Shaping a minibinder against L-rhamnose mutarotase

The binder covers an alanine-rich patch on L-rhamnose mutarotase from Verminephrobacter eiseniae, formed by two helical stretches and nearby loops and dotted with charged side chains. All structures and outcomes here come from computation, so each verdict reflects a predicted interface and not a measured affinity.

The target sequence is: MSTEKVAFRMFLIPGCAAEYQRRHAAIWPELSALLRAAGVSDYSIYLDQEHHVLFATLRRSRAHGMDALPAHPVMRRWWAHMADIMRYGTDGTPIVEPLPCMFHMD

The starting binder, 79 residues long, is: NHHHHHTPEEEEELEANLVEYMKIIVAMLVSKGMSLEDAIRGAEEWAEDVAEFMGRSPAVLERAKRRGRREIREAAARQ

This is the structural model for those sequences.
């Protein structure tokens, strides 16, 4: 099945790395399931500790449902749950910046 | 006038995604003390809701529920 690799960055509040990691270690099964239903797999988040930048990569299916996620109640509750330790926009969602792929090798 | 139509390969992928959804939900419900058969019924209801939310066709949903029930029961029988 064809998937595409996507990368983006988000921004952590300074001092919150351990808490960020703890919350994701306890990720809600409902959220994990929702992401899989949307066609998301191989989702990893890395931290640049010096600059407090989170780098995310994931794979998503061609007919992915990621565009529907912002309106889903489970996604919205997760974002509210994380809002105290991340930088958010005025719309109440995390600030997300897409990153272009500069190189890929299978 | 522009429609998103899914190829057979994309439809199979959407089905597989819903099956994985059901497996995670069943595992969650069983971990909370629900019987396997009650967890399967619950996961089917959850899958119906998420499929509607994401605009999945009734055919994809029904195939996913049938496959999900089968695979979940088969996995439980191997334990």
């Amino acid at each position: 099945m064809s998937t595409e690799k996507v990368a983006f960055r988000m921004f952590l509040i300074p001092g919150c790395a351990a808490e960020y990691q703890r919350r994701h270690a306890a990720i809600w099964p409902e959220l994990s399931a929702l992401l899989r239903a949307a066609g998301v797999s191989d989702y990893s988040i890395y931290l640049d500790q010096e600059h407090h930048v989170l780098f995310a990569t994931l794979r998503r299916s061609r007919a992915h449902g990621m565009d529907a996620l912002p309106a889903h109640p489970v996604m919205r509750r997760w974002w509210a749950h994380m809002a105290d330790i991340m930088r958010y926009g005025t719309d109440g969602t995390p600030i997300v910046e897409p990153l272009p792929c500069m190189f890929h090798m299978d | 006038n522009h429609h998103h139509h899914h190829t057979p390969e994309e439809e199979e992928e959407l089905e597989a995604n819903l099956v994985e959804y059901m497996k995670i939900i069943v595992a969650m419900l069983v971990s909370k003390g629900m019987s396997l058969e009650d967890a399967i019924r619950g996961a089917e209801e959850w899958a119906e809701d998420v499929a509607e939310f994401m605009g999945r066709s009734p055919a994809v949903l029904e195939r996913a529920k049938r496959r999900g029930r089968r695979e979940i029961r088969e996995a439980a029988a191997r334990q």

The binder meets the target through its first two helices. Each candidate makes changes to the template, meaning the best binder so far, which is initially the starting design.

Candidate 1 is N17Y+M54Y. Asn17, in binder helix 1, rests on target Ala37, and Met54, in helix 2, on target Ala37 and Ala38. The pair is predicted to destabilize the complex greatly. No reliable binding position emerges, so new contacts cannot be read; two bulky tyrosines may crowd the same spot.

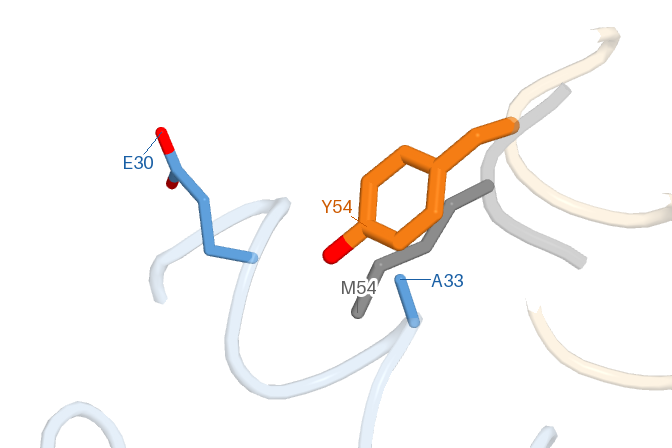
M54Y is shown with target Glu30 and Ala33, the old binder overlaid on the new pose, with the old side chain gray, the new orange and target residues blue. These views use one predicted model apiece and draw its polar contacts as dashes; the text goes by what most predictions agree on, which may be fewer bonds.

Candidate 2 is I24A+R56I+G68A. Binder Ile24 lies against target Pro29, Ala33 and Arg36; the binder's loop residue Arg56 only grazes the target, and its Gly68 makes no lasting contact. The result is computed to be very unfavorable, with an uncertain pose. Shortening Ile24 plausibly removes useful packing.

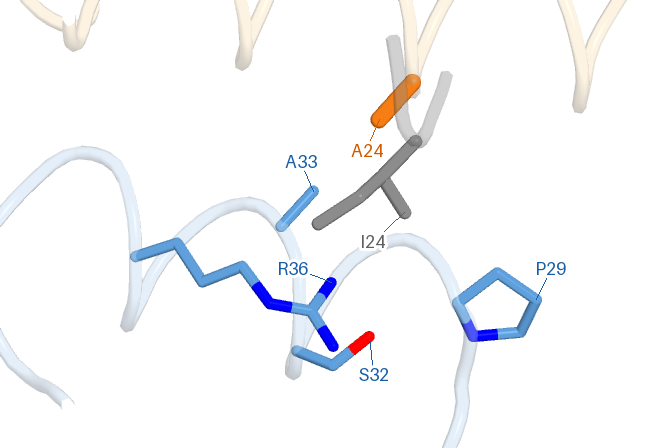
I24A appears with target Pro29, Ser32, Ala33 and Arg36.

Candidate 3 is E13K+F53L+M54Y. Besides Met54, it replaces binder Glu13, which touches target Met1 and Ser61, and binder Phe53, which covers target Ala68, Ala71 and His72. It is predicted to be very harmful. The binder has no dependable placement, and the charge reversal, lost ring and new tyrosine are all suspects.

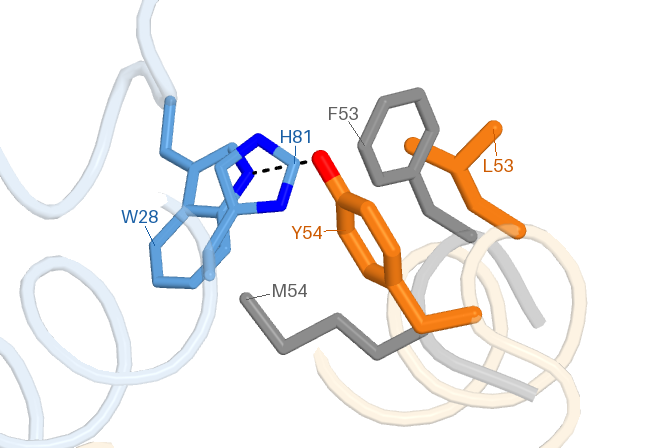
M54Y+F53L appears with target Trp28 and His81, the old binder overlaid on the new pose.

Candidate 4, H6I+I25Q, alters a loop histidine that brushes target Ala63 and an isoleucine seated on target Ala33. Strong destabilization is predicted, and the pose becomes doubtful. A polar amide may be a poor partner for alanine's methyl group.

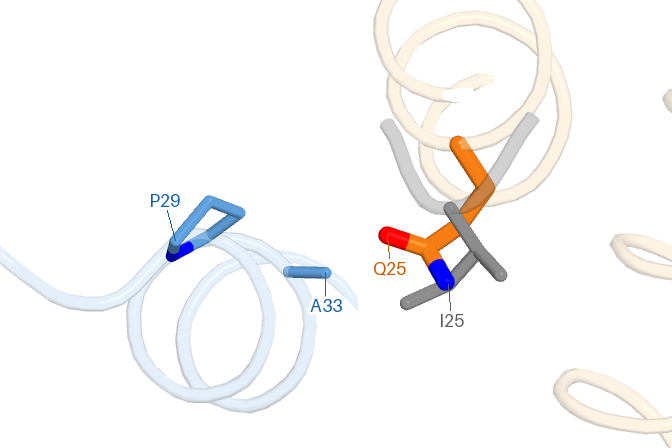
I25Q is drawn with target Pro29 and Ala33.

Candidate 5, E13R+I25F+M54Y, revisits the binder residues touching target Met1 and Ser61, Ala33, and Ala37 and Ala38, respectively. It is computed to be highly unfavorable, without a trustworthy pose. Binder Tyr54 recurs in these losses, though never alone.

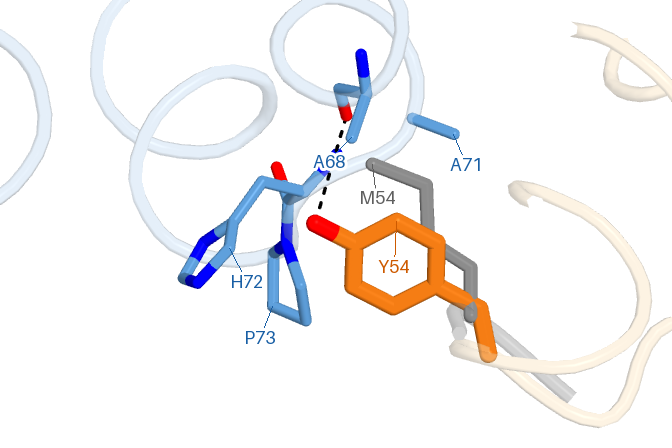
M54Y is shown with target Ala68, Ala71, His72 and Pro73, the old binder overlaid on the new pose.

Candidate 6 is I24Y+M28K. Both old residues touch target Pro29, and binder Met28 also meets target Glu30. The pair is predicted to be severely harmful. Lysine could in principle pair with that glutamate, but no clear pose supports this; added bulk and charge may disrupt the packing.

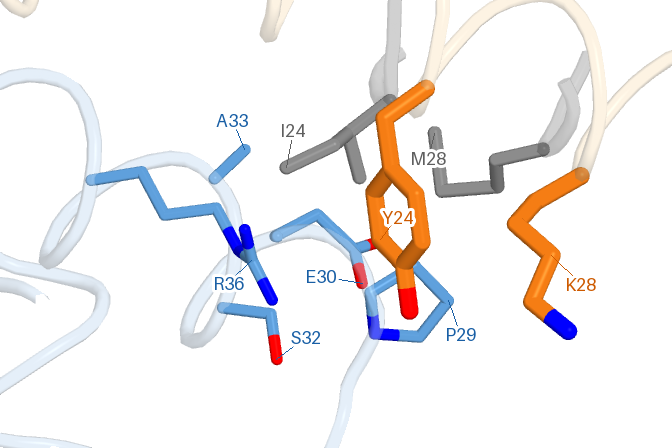
I24Y+M28K appears with target Pro29, Glu30, Ser32, Ala33 and Arg36.

Candidate 7, L14E+I24A+F53D, replaces the leucine on target Ala63, the isoleucine over target Ala33 and the ring beside target His72. It is predicted to destabilize the complex sharply. The binder finds no convincing seat, perhaps because so much nonpolar surface disappears at once.

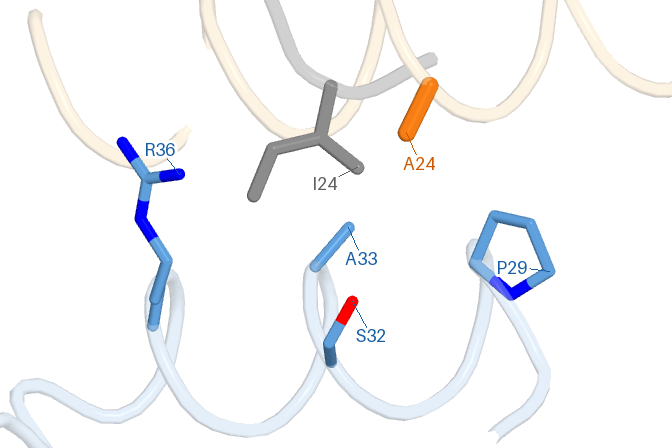
I24A is drawn with target Pro29, Ser32, Ala33 and Arg36.

Candidate 8 is I24V+F53I+R56M. Binder Ile24 and Phe53 lie on separate helical stretches of the target, while binder Arg56 skims the surface around target Gly65. This combination is computed to be very unfavorable, and its pose is unresolved. Hydrophobic character alone seems insufficient; reach and shape probably matter too.

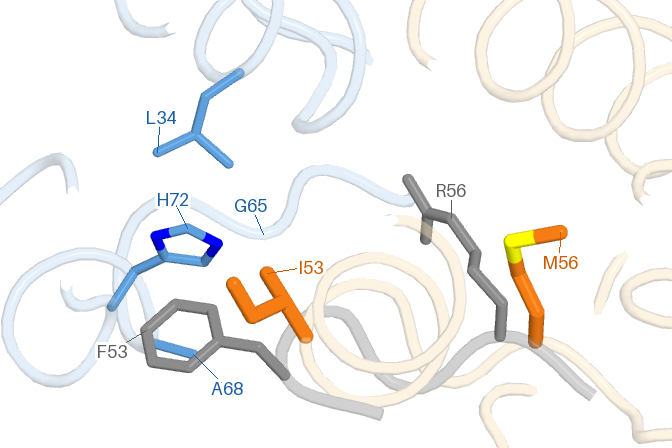
F53I+R56M appears with target Leu34, Gly65, Ala68 and His72, the old binder overlaid on the new pose.

Candidate 9 is L14E+I24E+M54F, at positions touching target Ala63, the area around Ala33, and Ala37 and Ala38. It is predicted to be harmless but no real gain, so the starting design remains the template. Binder Phe54 keeps methionine's contacts and also reaches target Leu34, Gly65, Ala68 and Leu69. Binder Glu24 hydrogen-bonds to target Ser32 and the Ala33 backbone and forms a salt bridge with target Arg36, while binder Glu14 stays on target Ala63. The cost of stripping water from the new carboxylates may cancel these gains.

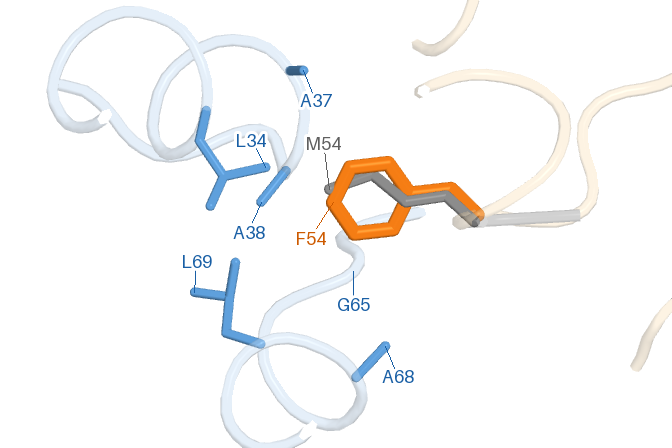
M54F is shown with target Leu34, Ala37, Ala38, Gly65, Ala68 and Leu69.

Candidate 10, I24M+S35G+M54F, changes the same Ile24 and Met54, plus a binder loop serine with no regular target contact. It is predicted to stabilize the complex and becomes the template. Binder Phe54 again spans both helical stretches, and binder Met24 lies along target Ser32, Ala33 and Arg36. Binder Glu13 and Arg56 gain hydrogen bonds to the target backbone. The ring's broader packing is a likely contributor, although no candidate isolates it.

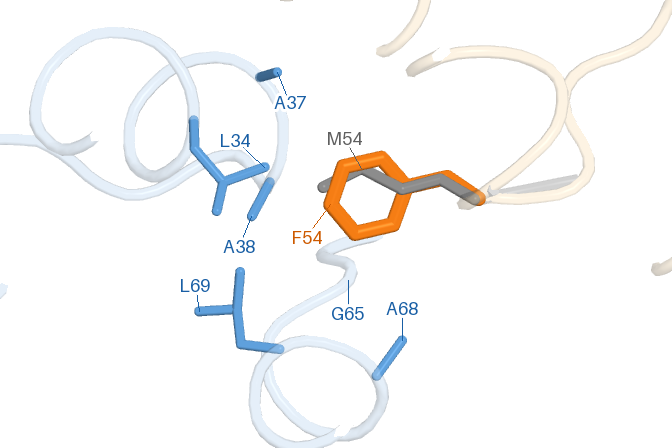
M54F appears among target Leu34, Ala37, Ala38, Gly65, Ala68 and Leu69.

Candidate 11, M22Q+A59E, alters residues in binder helices 1 and 3 that have no steady partner on the target. The pair is predicted to be slightly helpful and is carried forward. Neither new residue engages the target, and hydrogen bonds to the backbone of target Ala37 and Ala63 vanish, so contacts do not explain the gain.

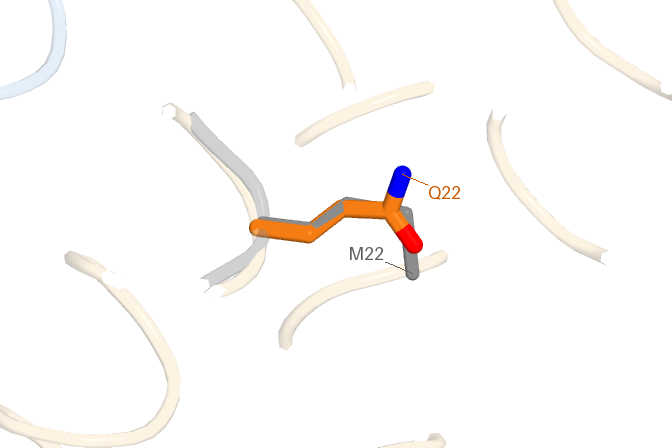
M22Q is shown with no target residue near enough to draw.

Candidate 12 is N1R+E20Q. Binder Asn1 has no lasting contact, and binder Glu20 leans on target Arg36. The effect is computed to be about neutral, and the template stays. Glutamine keeps that packing, suggesting the negative charge is dispensable here.

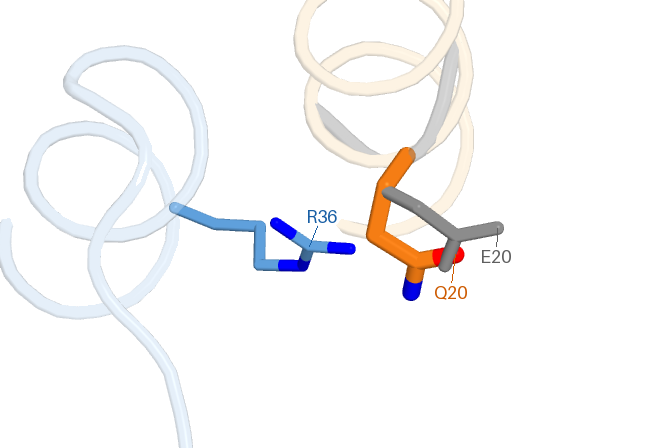
E20Q is drawn with target Arg36.

Candidate 13, N1H+M24E+R56W, changes the binder's free first residue, its methionine along target Ser32, Ala33 and Arg36, and its lightly touching loop arginine. It is predicted to be very harmful and gives no reliable pose. Since candidate 9 accommodates Glu24, the bulky tryptophan or the combination may be responsible.

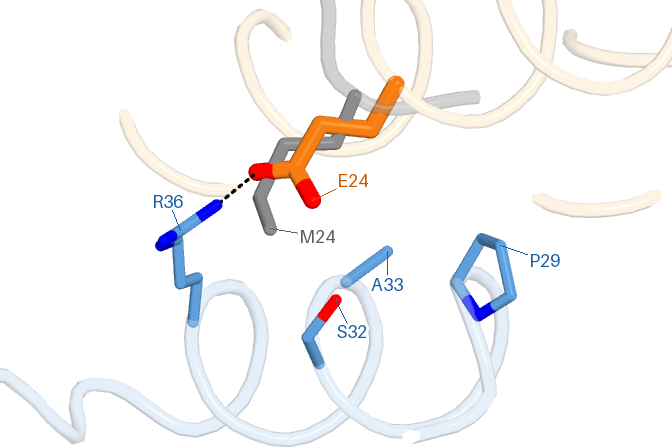
M24E appears with target Pro29, Ser32, Ala33 and Arg36.

Candidate 14 is E10Q+M24D+F54M. Binder Glu10 touches target Arg62 and Ala63, while binder Met24 and Phe54 cover the alanine-rich helices. The changes are predicted to destabilize the complex greatly. Binder Gln10 loses target Arg62, and the restored methionine reaches only target Ala38 and Gly65. Binder Asp24 forms a salt bridge with target Arg36, but binder Asn17 and Glu20 lose hold of that arginine. The new charge pair apparently cannot repay the lost packing.

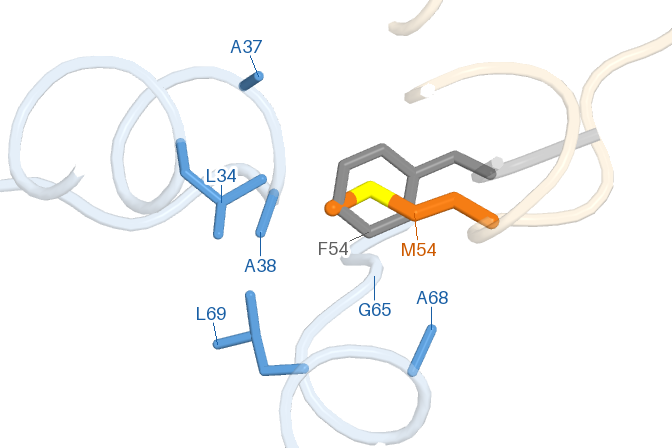
F54M is shown with target Leu34, Ala37, Ala38, Gly65, Ala68 and Leu69.

Candidate 15, N1K+E10D+W46Y, replaces the free first residue, the glutamate on target Arg62 and Ala63, and a helix 2 tryptophan on target Glu30. It is computed to be slightly favorable and becomes the template. Binder Asp10 keeps the packing and adds a salt bridge to target Arg62, while binder Tyr46 still meets target Glu30. The shorter acid may position its charge better, though the credit cannot be divided.

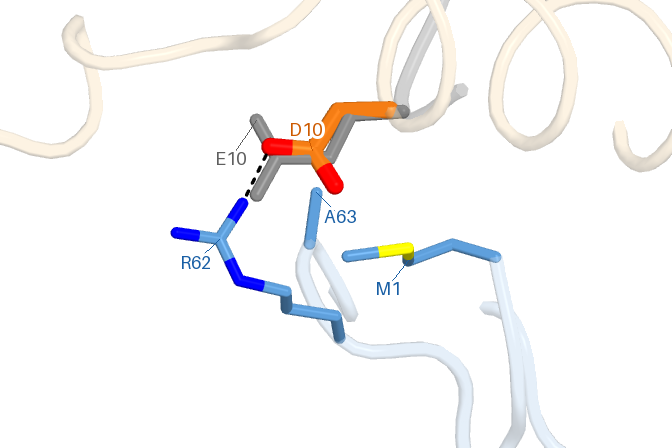
E10D appears with target Met1, Arg62 and Ala63.

Candidate 16 is N17T+F53E. Binder Asn17 hydrogen-bonds to target Arg36 and touches Ala37; binder Phe53 covers target Ala68, Ala71 and His72. A large destabilization is predicted, leaving the pose uncertain. Threonine may be too short for the hydrogen bond, and a carboxylate probably suits the alanines poorly.

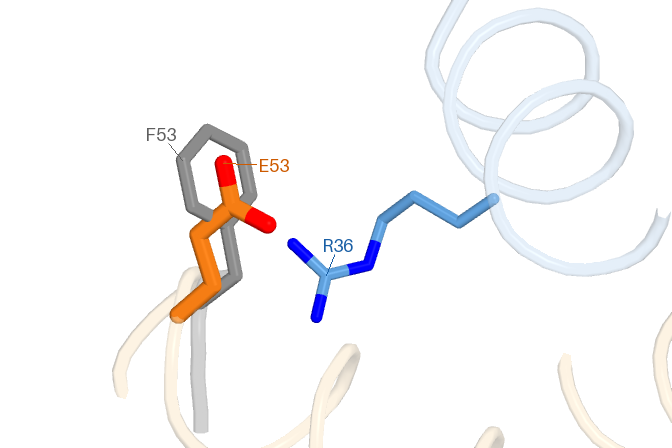
F53E is shown with target Arg36, the old binder overlaid on the new pose.

Candidate 17, D10W+M24W+M28I, replaces the acid paired with target Arg62 and the methionines lining the target helix from Pro29 to Arg36. It is predicted to be highly harmful, with no credible placement. Losing the salt bridge while adding large rings may spoil the fit.

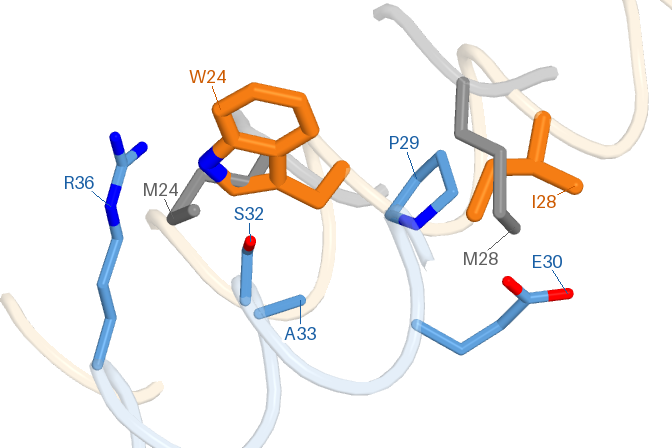
M24W+M28I is drawn with target Pro29, Glu30, Ser32, Ala33 and Arg36.

Candidate 18, E9Y+D10N+M24Y, changes binder Glu9, which lacks a steady contact, along with the acid at target Arg62 and the methionine over target Ala33. The outcome is computed to be very unfavorable, and the pose is unreliable. Asparagine cannot form the salt bridge, and a ring at binder position 24 may again be too bulky.

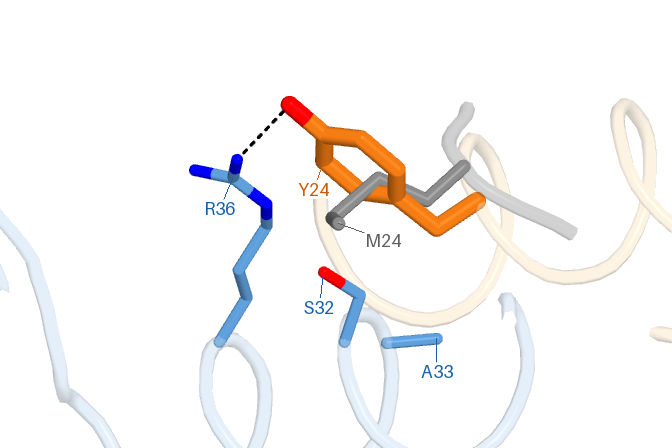
M24Y appears with target Ser32, Ala33 and Arg36.

The best design overall is candidate 15, which carries N1K+E10D+M22Q+I24M+S35G+W46Y+M54F+A59E. Its interface is confidently modelled and computed to be far more favorable than the starting one.

Its sequence is: KHHHHHTPEDEEELEANLVEYQKMIVAMLVSKGMGLEDAIRGAEEYAEDVAEFFGRSPEVLERAKRRGRREIREAAARQ

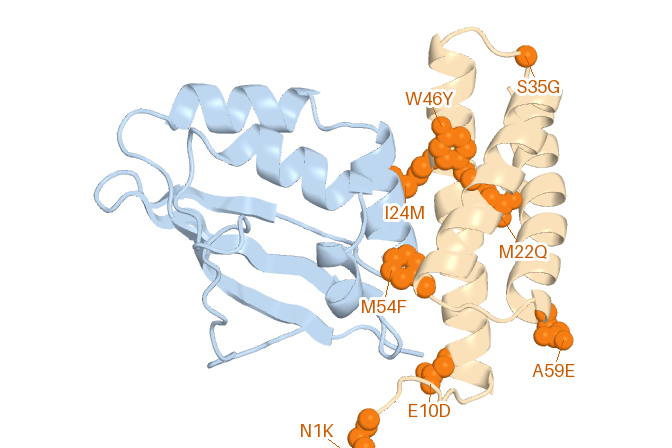
The final complex is shown with the target pale blue, the binder pale orange and side chains that differ from the start as orange spheres.

The predictions favor a binder that covers the target's alanines with well-fitted nonpolar side chains. In binder helix 2, Phe54 spans target Leu34, Ala37, Ala38, Gly65, Ala68 and Leu69, supported by binder Phe53 and Val50. In binder helix 1, Tyr21, Met24, Ile25 and Met28 line the target helix around Ala33, and Leu14 covers target Ala63. Polar contacts complete the interface: an acid at binder position 10 for target Arg62, binder Glu13 for the backbone of target Ser2, and binder Asn17 for target Arg36. Binder position 20 appears to accept glutamate or glutamine, and position 46 tryptophan or tyrosine.

The predictions disfavor binders with tyrosine at 54, where the extra hydroxyl may not fit, a non-aromatic residue at 53, small or aromatic residues at 24, a positive charge at 13, or no acid at 10. Because every candidate combines changes, these are recurring patterns and not isolated effects.